An antibody Fv against a ParE toxin

The starting design was an antibody Fv modelled across the helices and a neighbouring strand region of ParE, the toxin of a type II toxin-antitoxin system (parDE) from Weeksellaceae. All structures and binding changes described here were computed, and none was observed experimentally.

Target sequence: MFEIIWENQASEEFLEILEYWNNHNGSNSYSRKLFVEIKEAEELLEKNPEAGSETNFKKVKRLIILDNFSLFYTVSKKENYIYILSIWDNRRNPNLLNFK

Starting design: VH: EVQLQQSGVELVRAGSSVKMSCKASGYSFTDYLMNWVKQRPGQGLEWIGYNRPSRGTTTYNEKFKGKTTLTVDKSSNTAYMQLRSLTSEDSAVYFCARAPPSFGDQAMDYWGQGTTLTVSS VL: DIQMTQIPSSLSASLGDRVSISCRASQDIRFFLNWYQQKPDGTIKLLIYFSGFLQSGVPSRFSGSGSGTDYSLTISNLEQEDIATYFCQQYRTIPWTFGGGTKLEIK

Computed backbone of the complex, before any changes:
């Protein structure tokens, strides 16, 4: 139905999170859990593109992952695409959040 | 259950063309990429390319772009690979394999049984 | 193209052993690495995707790890059914490329 498209910023942010947690923990258990939750979120959005919360950014929705991360996305109903714009650690300063 | 059933053994003459098939069942054909992989003894595995049936697009390994044509028939859930201008270098086992299309997931999770192609001079 | 170097090319081990197979990429592939098993009858199945995620139905004695250019597959407690050839494959950059394979024998 809808196809998930990861924007470059989002994919880089995700890879950086995985790299950080693997190095920091000496283990991949947390990064594995995050990956699974992200894939479950993709499946949810493919079926229910409107599942996320509205944000202050026009046409951008947010889905919470593992309580600590926000998945920011936009829906193109015309194209049947869902664009993943950012994966964001909610503990960071929200003024740094930016979509390129 | 997911199955990829490939067409049977091919024995063909050099210079000719061949078209082999991969029939998918047990899943939504248009939700997955369909890859093709060549295996020659001593050469290992080579990725040929994939079709994305949901978008009607094809992505090729540049090495195979002039040699192969990858197509799908969505009505029969079947992928096809045509090889042209056959030489002995084309003698190999050819596999089809599906993969999820999304970031991080593009692993070939189910494979066909392979089609053996022998090219004679 | 990204070259994948797989070591060793062949390996002989005993039932119950722990073995590791190495896979090195010619450039950084950032976890975009899969492991496949090809049985002697020629059938191929996915074992590990995205460096370390176990495919459904694969025994937990298989594990994958690595980052950057260096990755490994570990098989703990070898069983007779593990006789196979193992391939790594990168999917960071088209064309996807495979390692040369590791033939595992049980002795």
């Amino acid at each position: 139905m809808f196809e998930i498209i990861w924007e470059n910023q989002a994919s880089e942010e995700f890879l950086e999170i995985l790299e950080y947690w693997n190095n920091h923990n000496g283990s991949n258990s947390y990064s594995r859990k995050l990956f699974v939750e992200i894939k479950e979120a993709e499946e949810l959005l493919e079926k229910n593109p409107e599942a996320g919360s509205e944000t202050n950014f026009k046409k951008v929705k947010r889905l919470i992952i593992l309580d600590n991360f926000s998945l920011f996305y936009t829906v193109s109903k015309k194209e049947n695409y869902i664009y993943i714009l950012s994966i964001w650690d909610n503990r960071r300063n929200p003024n740094l959040l930016n979509f390129k | 259950e997911v199955q990829l059933q490939q067409s049977g053994v091919e024995l063909v003459r050099a210079g000719s063309s061949v078209k082999m098939s991969c029939k998918a069942s047990g899943y939504s054909f248009t939700d997955y990429l369909m890859n093709w992989v060549k295996q020659r003894p001593g050469q290992g595995l080579e990725w040929i390319g994939y079709n994305r049936p949901s978008r009607g697009t094809t992505t090729y390994n540049e090495k195979f772009k002039g040699k192969t044509t990858l197509t799908v028939d969505k009505s029969s859930n079947t992928a096809y690979m045509q090889l042209r201008s056959l030489t002995s270098e084309d003698s190999a086992v050819y596999f089809c394999a599906r993969a999820p299309p999304s970031f991080g997931d593009q692993a070939m999770d189910y494979w066909g049984q392979g089609t053996t192609l022998t090219v004679s001079s | 193209d990204i070259q994948m170097t797989q070591i060793p090319s062949s390996l002989s081990a005993s039932l119950g052993d722990r073995v590791s197979i190495s896979c090195r990429a010619s450039q950084d592939i950032r976890f975009f690495l899969n492991w496949y098993q090809q049985k002697p009858d020629g059938t191929i199945k996915l074992l590990i995707y995205f460096s370390g995620f176990l495919q459904s139905g694969v025994p937990s004695r298989f594990s994958g790890s690595g980052s950057g250019t260096d990755y490994s597959l570990t098989i703990s407690n070898l069983e007779q059914e593990d006789i196979a050839t193992y391939f790594c494959q990168q999917y960071r950059t088209i064309p996807w490329t495979f390692g040369g394979g590791t033939k595992l024998e049980i002795k």

Binder residues are marked HC (heavy chain) or LC (light chain), and unmarked residues belong to the target. Numbering is sequential along each chain. In CDR-H3, HC Phe103 rested against Trp6, Ser11, Phe14 and Leu15, flanked by a hydrogen bond from HC Ser102 to Glu42 and a salt bridge from HC Asp105 to Lys39. Arginines of CDR-H2 paired with Glu3. The light chain laid phenylalanines along the helices and met Glu12 and Glu19 with arginines. Each round mutated the best design so far, called the parent.

In round 1, LC Arg30Gly was predicted to diminish binding. This CDR-L1 arginine had bridged to Glu12 and Glu19 while lying against Leu15, whereas glycine only grazed Leu18. The salt bridge from HC Arg55 to Glu3 also disappeared. Losing a long cationic side chain beside an acidic helix probably outweighed the new contacts elsewhere.

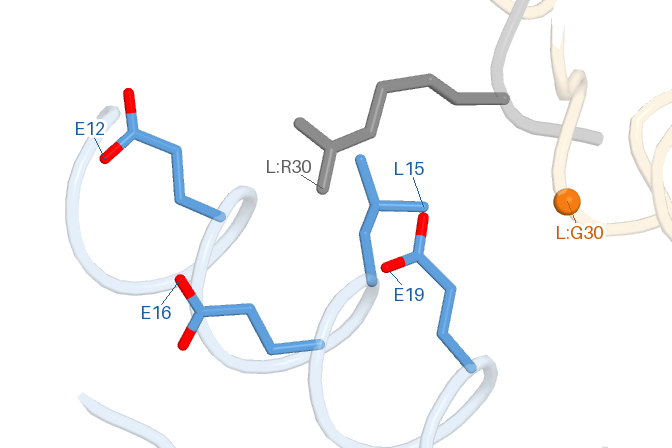
LC Arg30Gly, with the old side chain in gray, the new residue in orange and target Glu12, Leu15, Glu16 and Glu19 in blue. Here and below, any dashes link polar atoms that lie close in one sampled model; only those that persist from model to model count as bonds in the text.

Round 2, LC Arg30His/Phe50Gln, came out far behind in the prediction. The variant could not be placed reliably, so its contacts were unknown. Histidine, shorter and mostly neutral, was presumably a poor partner for the glutamates, and glutamine a poor substitute for the CDR-L2 ring that had covered Leu18 and Phe35.

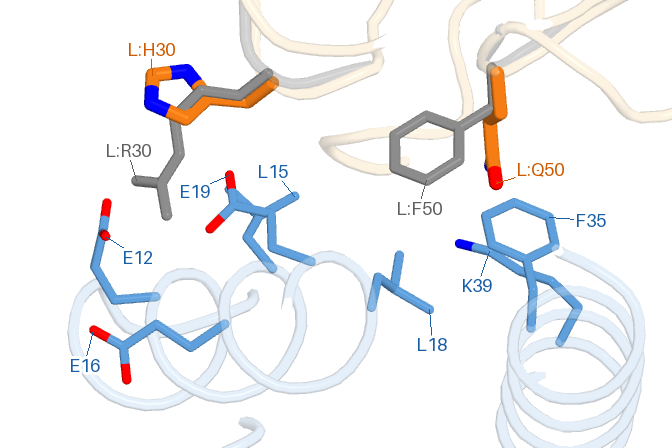
LC Arg30His/Phe50Gln superimposed on the parent's pose, near target Glu12, Leu18, Glu19 and Phe35.

In round 3, HC Gly104Val was predicted to boost binding. The CDR-H3 glycine had merely brushed Phe35 and Lys39, while valine nestled among Phe14, Phe35, Ile38 and Lys39, apparently filling a vacant hydrophobic hollow. HC Phe103 lost its backbone hydrogen bond to Lys39, but HC Pro100 settled against that lysine and HC Arg55 bonded to the Glu79 backbone. This variant became the parent.

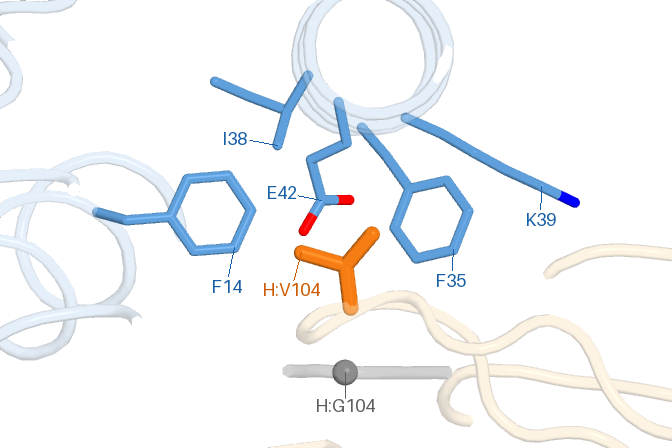
HC Gly104Val among target Phe14, Phe35, Ile38 and Lys39.

Round 4 combined HC Ser102Arg/LC Phe31Pro and was computed to be strongly unfavorable. No dependable binding geometry emerged. Arginine may have been too bulky for the spot where serine bonded to Glu42, despite its complementary charge. Proline removed the ring lying on Glu19 and could have distorted CDR-L1.

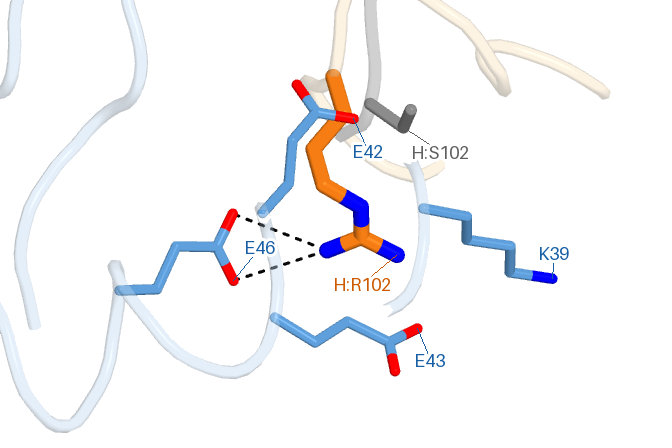
HC Ser102Arg near target Lys39, Glu42, Glu43 and Glu46.

HC Phe103Met/Gln106Leu, in round 5, was much less likely to bind, by the model. Its position on the target was uncertain. In the parent, HC Phe103 lay against Trp6, Ser11 and Phe14, while HC Gln106 had no lasting contact. The missing ring was thus a plausible cause, although leucine might also have reshaped CDR-H3.

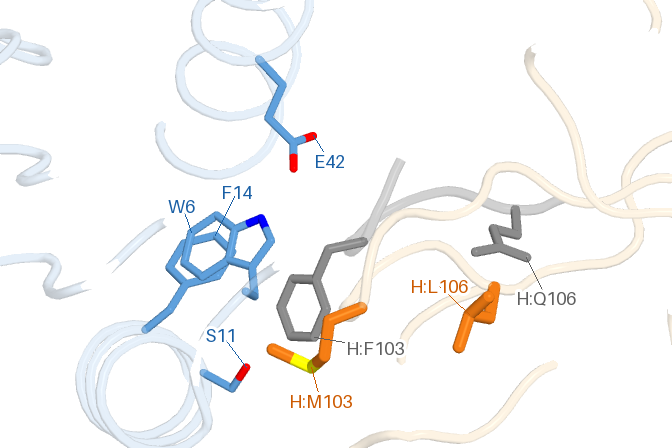
HC Phe103Met/Gln106Leu with target Trp6, Ser11, Phe14 and Glu42.

Round 6 introduced HC Arg52Tyr, which came out behind in the prediction. Arginine had both leaned on Glu3 and paired with its charge, but the neutral tyrosine only skimmed Glu46. Nearby HC Arg55 also let go of Tyr81 and the Glu79 backbone, suggesting a wider loosening of CDR-H2.

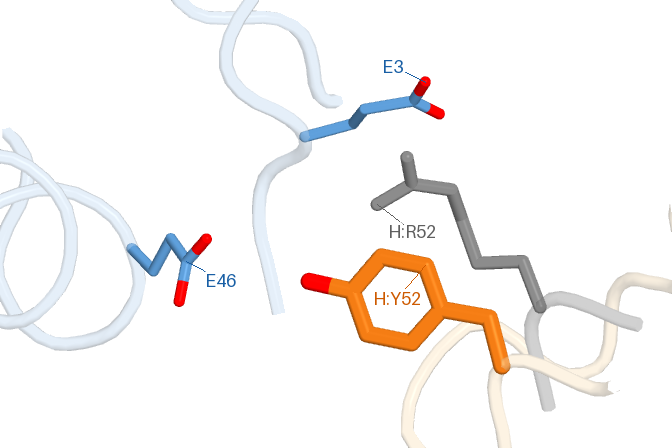
HC Arg52Tyr with target Glu3 and Glu46.

HC Val104Ile left predicted binding about the same in round 7. Isoleucine occupied the same hollow as valine, but HC Pro100 parted from Lys39, and HC Phe103 lost its Phe14 contact and a backbone hydrogen bond to Glu42. The site seemed to tolerate the extra carbon without benefiting from it, and valine was kept.

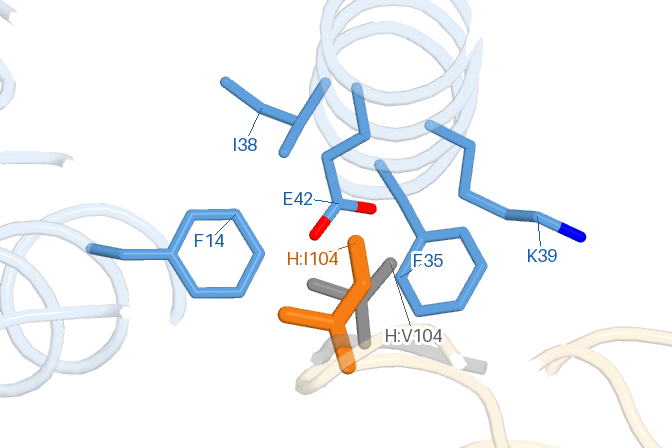
HC Val104Ile among target Phe14, Phe35, Ile38 and Lys39.

In round 8, HC Ser54Lys was computed to be unfavorable. This CDR-H2 serine had only glancing contact with Met1, and lysine did little more with Met1 and Phe2. The contacts did not explain the result.

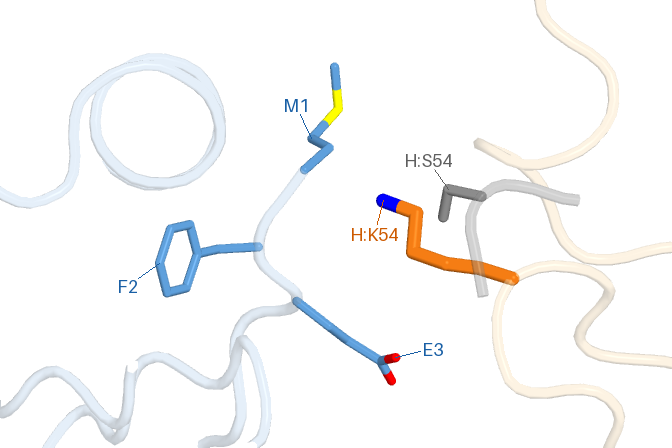
HC Ser54Lys beside target Met1, Phe2 and Glu3.

Round 9, LC Phe31Tyr/Phe32Trp, was predicted to diminish binding. Tyrosine stayed on Glu19, but tryptophan met Phe14 where the smaller ring had met Leu15. That shift may have suited CDR-L1 less well, though the two mutations were not tested separately.

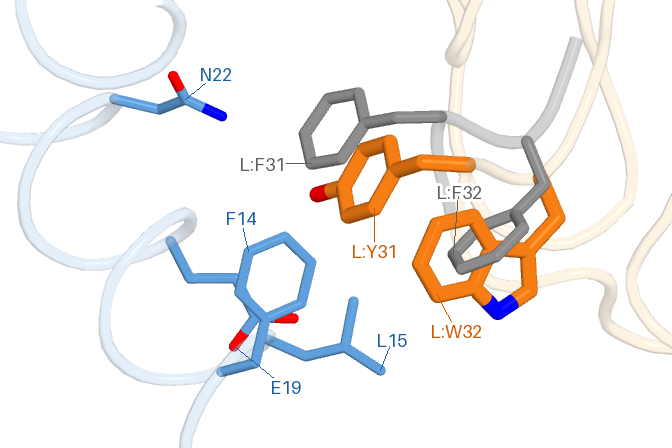
LC Phe31Tyr/Phe32Trp with target Phe14, Leu15, Glu19 and Asn22.

In round 10, HC Ser54Asp/LC Phe31Arg came out roughly level with the parent in the prediction. Aspartate made fuller contact with Met1 than serine had, while arginine gave up the ring's place on Glu19 and scarcely reached Asn22. A gain and a loss may have cancelled, or both may have been minor. Neither mutation was retained.

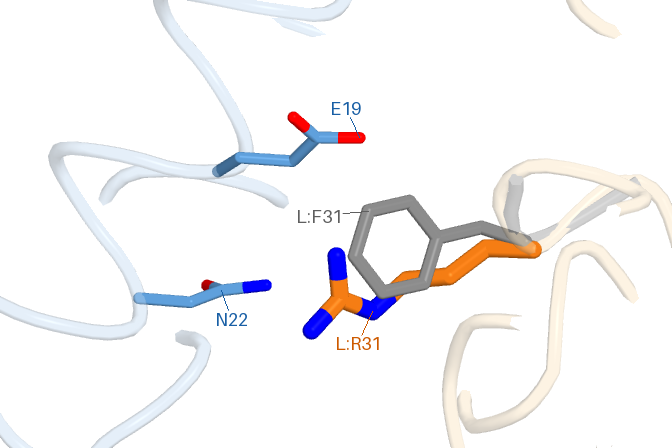
LC Phe31Arg near target Glu19 and Asn22.

Round 11 paired HC Asp105Leu/LC Leu54Met and was predicted to diminish binding sharply. The new CDR-H3 leucine still lay against Phe35 and Lys39 but could not form aspartate's salt bridge to the lysine. With methionine, the backbone hydrogen bond from LC position 54 to Arg32 was gone. HC Val104 also withdrew from Ile38. Nonpolar contact apparently did not replace the lost polar interactions.

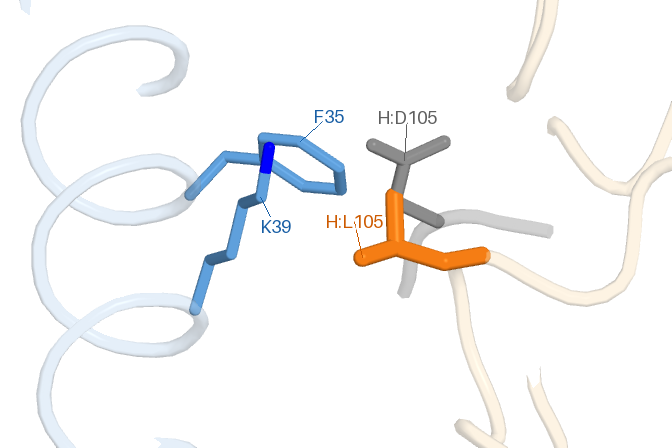
HC Asp105Leu beside target Phe35 and Lys39.

By the model, LC Phe53Asn/Thr93Asn of round 12 was less likely to bind. The CDR-L2 phenylalanine had spread over Asn28, Ser31, Arg32 and Phe35, whereas asparagine made only faint contact with Arg32 and Phe35. LC position 93, in CDR-L3, had no persistent contact in either form, making the lost aromatic surface the likelier cause.

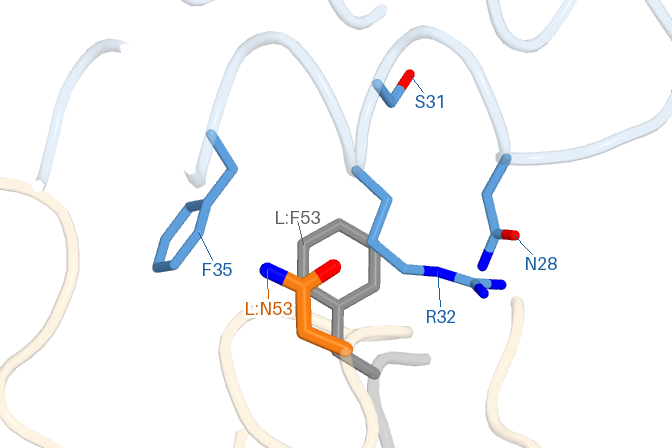
LC Phe53Asn with target Asn28, Ser31, Arg32 and Phe35.

Round 13, HC Arg52Gly/LC Phe50Leu, fell far behind in the prediction. The model found no trustworthy placement for it. Glycine removed a charged partner of Glu3, and leucine offered less surface than the ring that had lain on Leu18 and Phe35. Either or both could have been responsible.

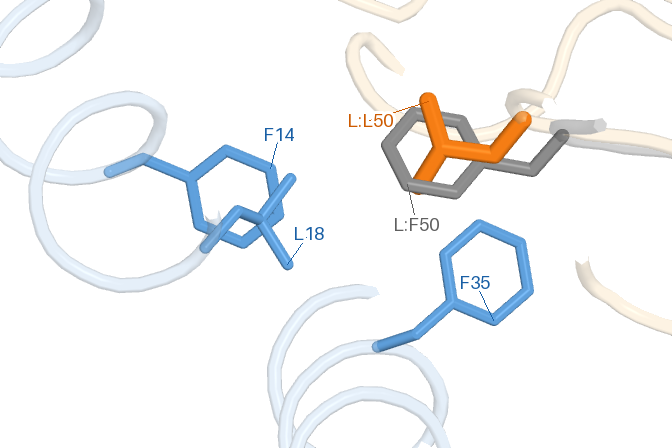
LC Phe50Leu near target Phe14, Leu18 and Phe35.

In round 14, HC Asp31Gln/Ser102Val was computed to be highly unfavorable. In CDR-H1, aspartate's salt bridge to Lys47 gave way to glutamine resting on Met1. Valine touched Glu42 but lacked serine's hydroxyl, and the backbone bond from HC Phe103 to that glutamate also vanished. Depriving these charged target groups of partners was probably costly.

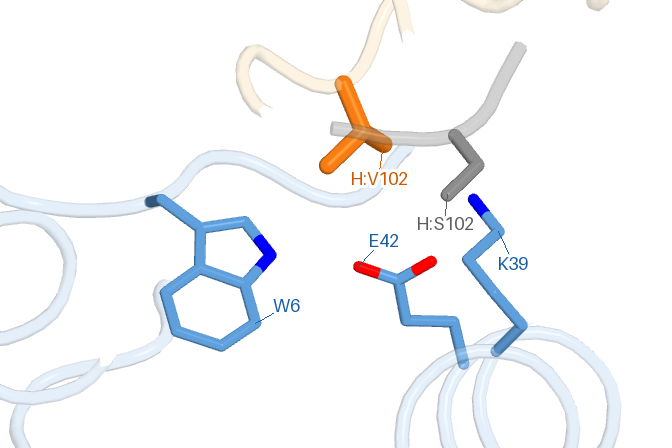
HC Ser102Val with target Trp6, Lys39 and Glu42.

Round 15 combined HC Phe103Trp/LC Gly52Phe and came out ahead in the prediction. Tryptophan preserved the contacts with Trp6, Ser11 and Phe14 and the backbone bond to Glu42. In CDR-L2, phenylalanine lay against Asn28, which glycine had hardly reached, although LC Leu54 lost its backbone bond to Arg32. Added aromatic surface plausibly helped, but neither mutation could be credited alone. Both entered the parent.

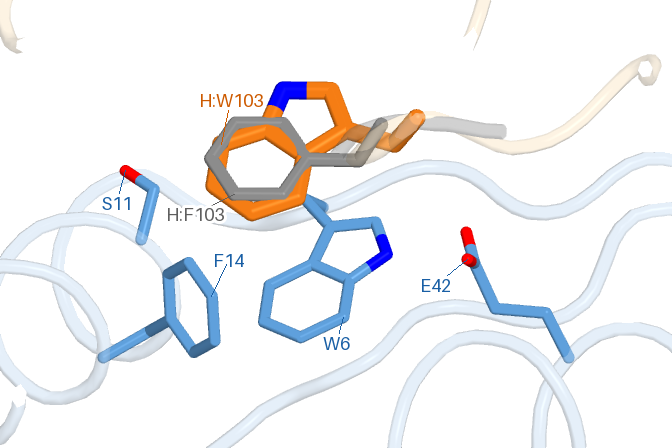
HC Phe103Trp with target Trp6, Ser11, Phe14 and Glu42.

HC Asp105Lys/LC Phe31Leu, in round 16, was far less likely to bind, by the model. Aspartate had engaged Phe35 and Lys39, but lysine held no stable contact, perhaps because Lys39 repelled it. Leucine left Glu19 and only grazed Asn22, and LC Tyr49 lost a hydrogen bond to Arg32. Together with round 11, this pointed to a need for the aspartate, though neither round isolated it.

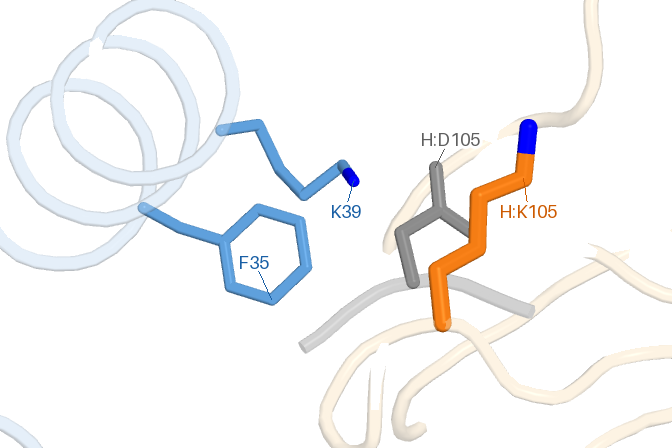
HC Asp105Lys beside target Phe35 and Lys39.

The best design was that of round 15, carrying HC Phe103Trp/Gly104Val and LC Gly52Phe. It came out far ahead of the start in the prediction, with a confidently modelled interface.

Final design: VH: EVQLQQSGVELVRAGSSVKMSCKASGYSFTDYLMNWVKQRPGQGLEWIGYNRPSRGTTTYNEKFKGKTTLTVDKSSNTAYMQLRSLTSEDSAVYFCARAPPSWVDQAMDYWGQGTTLTVSS VL: DIQMTQIPSSLSASLGDRVSISCRASQDIRFFLNWYQQKPDGTIKLLIYFSFFLQSGVPSRFSGSGSGTDYSLTISNLEQEDIATYFCQQYRTIPWTFGGGTKLEIK

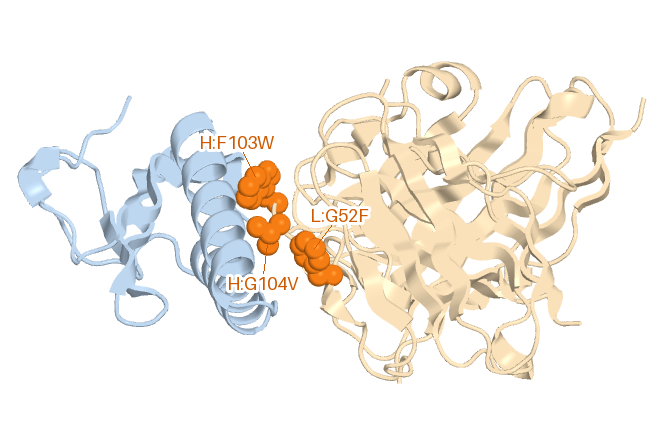
The final complex, with the target in pale blue, the binder in pale orange and the side chains that differ from the start as orange spheres.

The predictions favored a well-filled hydrophobic centre ringed by matched polar groups. The clearest gain came from a branched aliphatic residue at HC 104, valine or about equally isoleucine, among Phe14, Phe35 and Ile38. Tryptophan at HC 103, facing Trp6 and Phe14, and phenylalanine at LC 52, facing Asn28, were favored as a pair. Paired mutations also supported keeping phenylalanines at LC 32, 50 and 53, over Leu15, Leu18 and Phe35.

Around this centre, the model preferred arginine at LC 30 for Glu12 and Glu19 and at HC 52 for Glu3. Less directly, it favored aspartate at HC 105 for Lys39 and at HC 31 for Lys47, and a small hydrogen-bond donor at HC 102 for Glu42. The changes to avoid were neutralizing or reversing these charges, trading the contacting rings for smaller or polar side chains, enlarging both CDR-L1 rings together, and placing lysine at HC 54.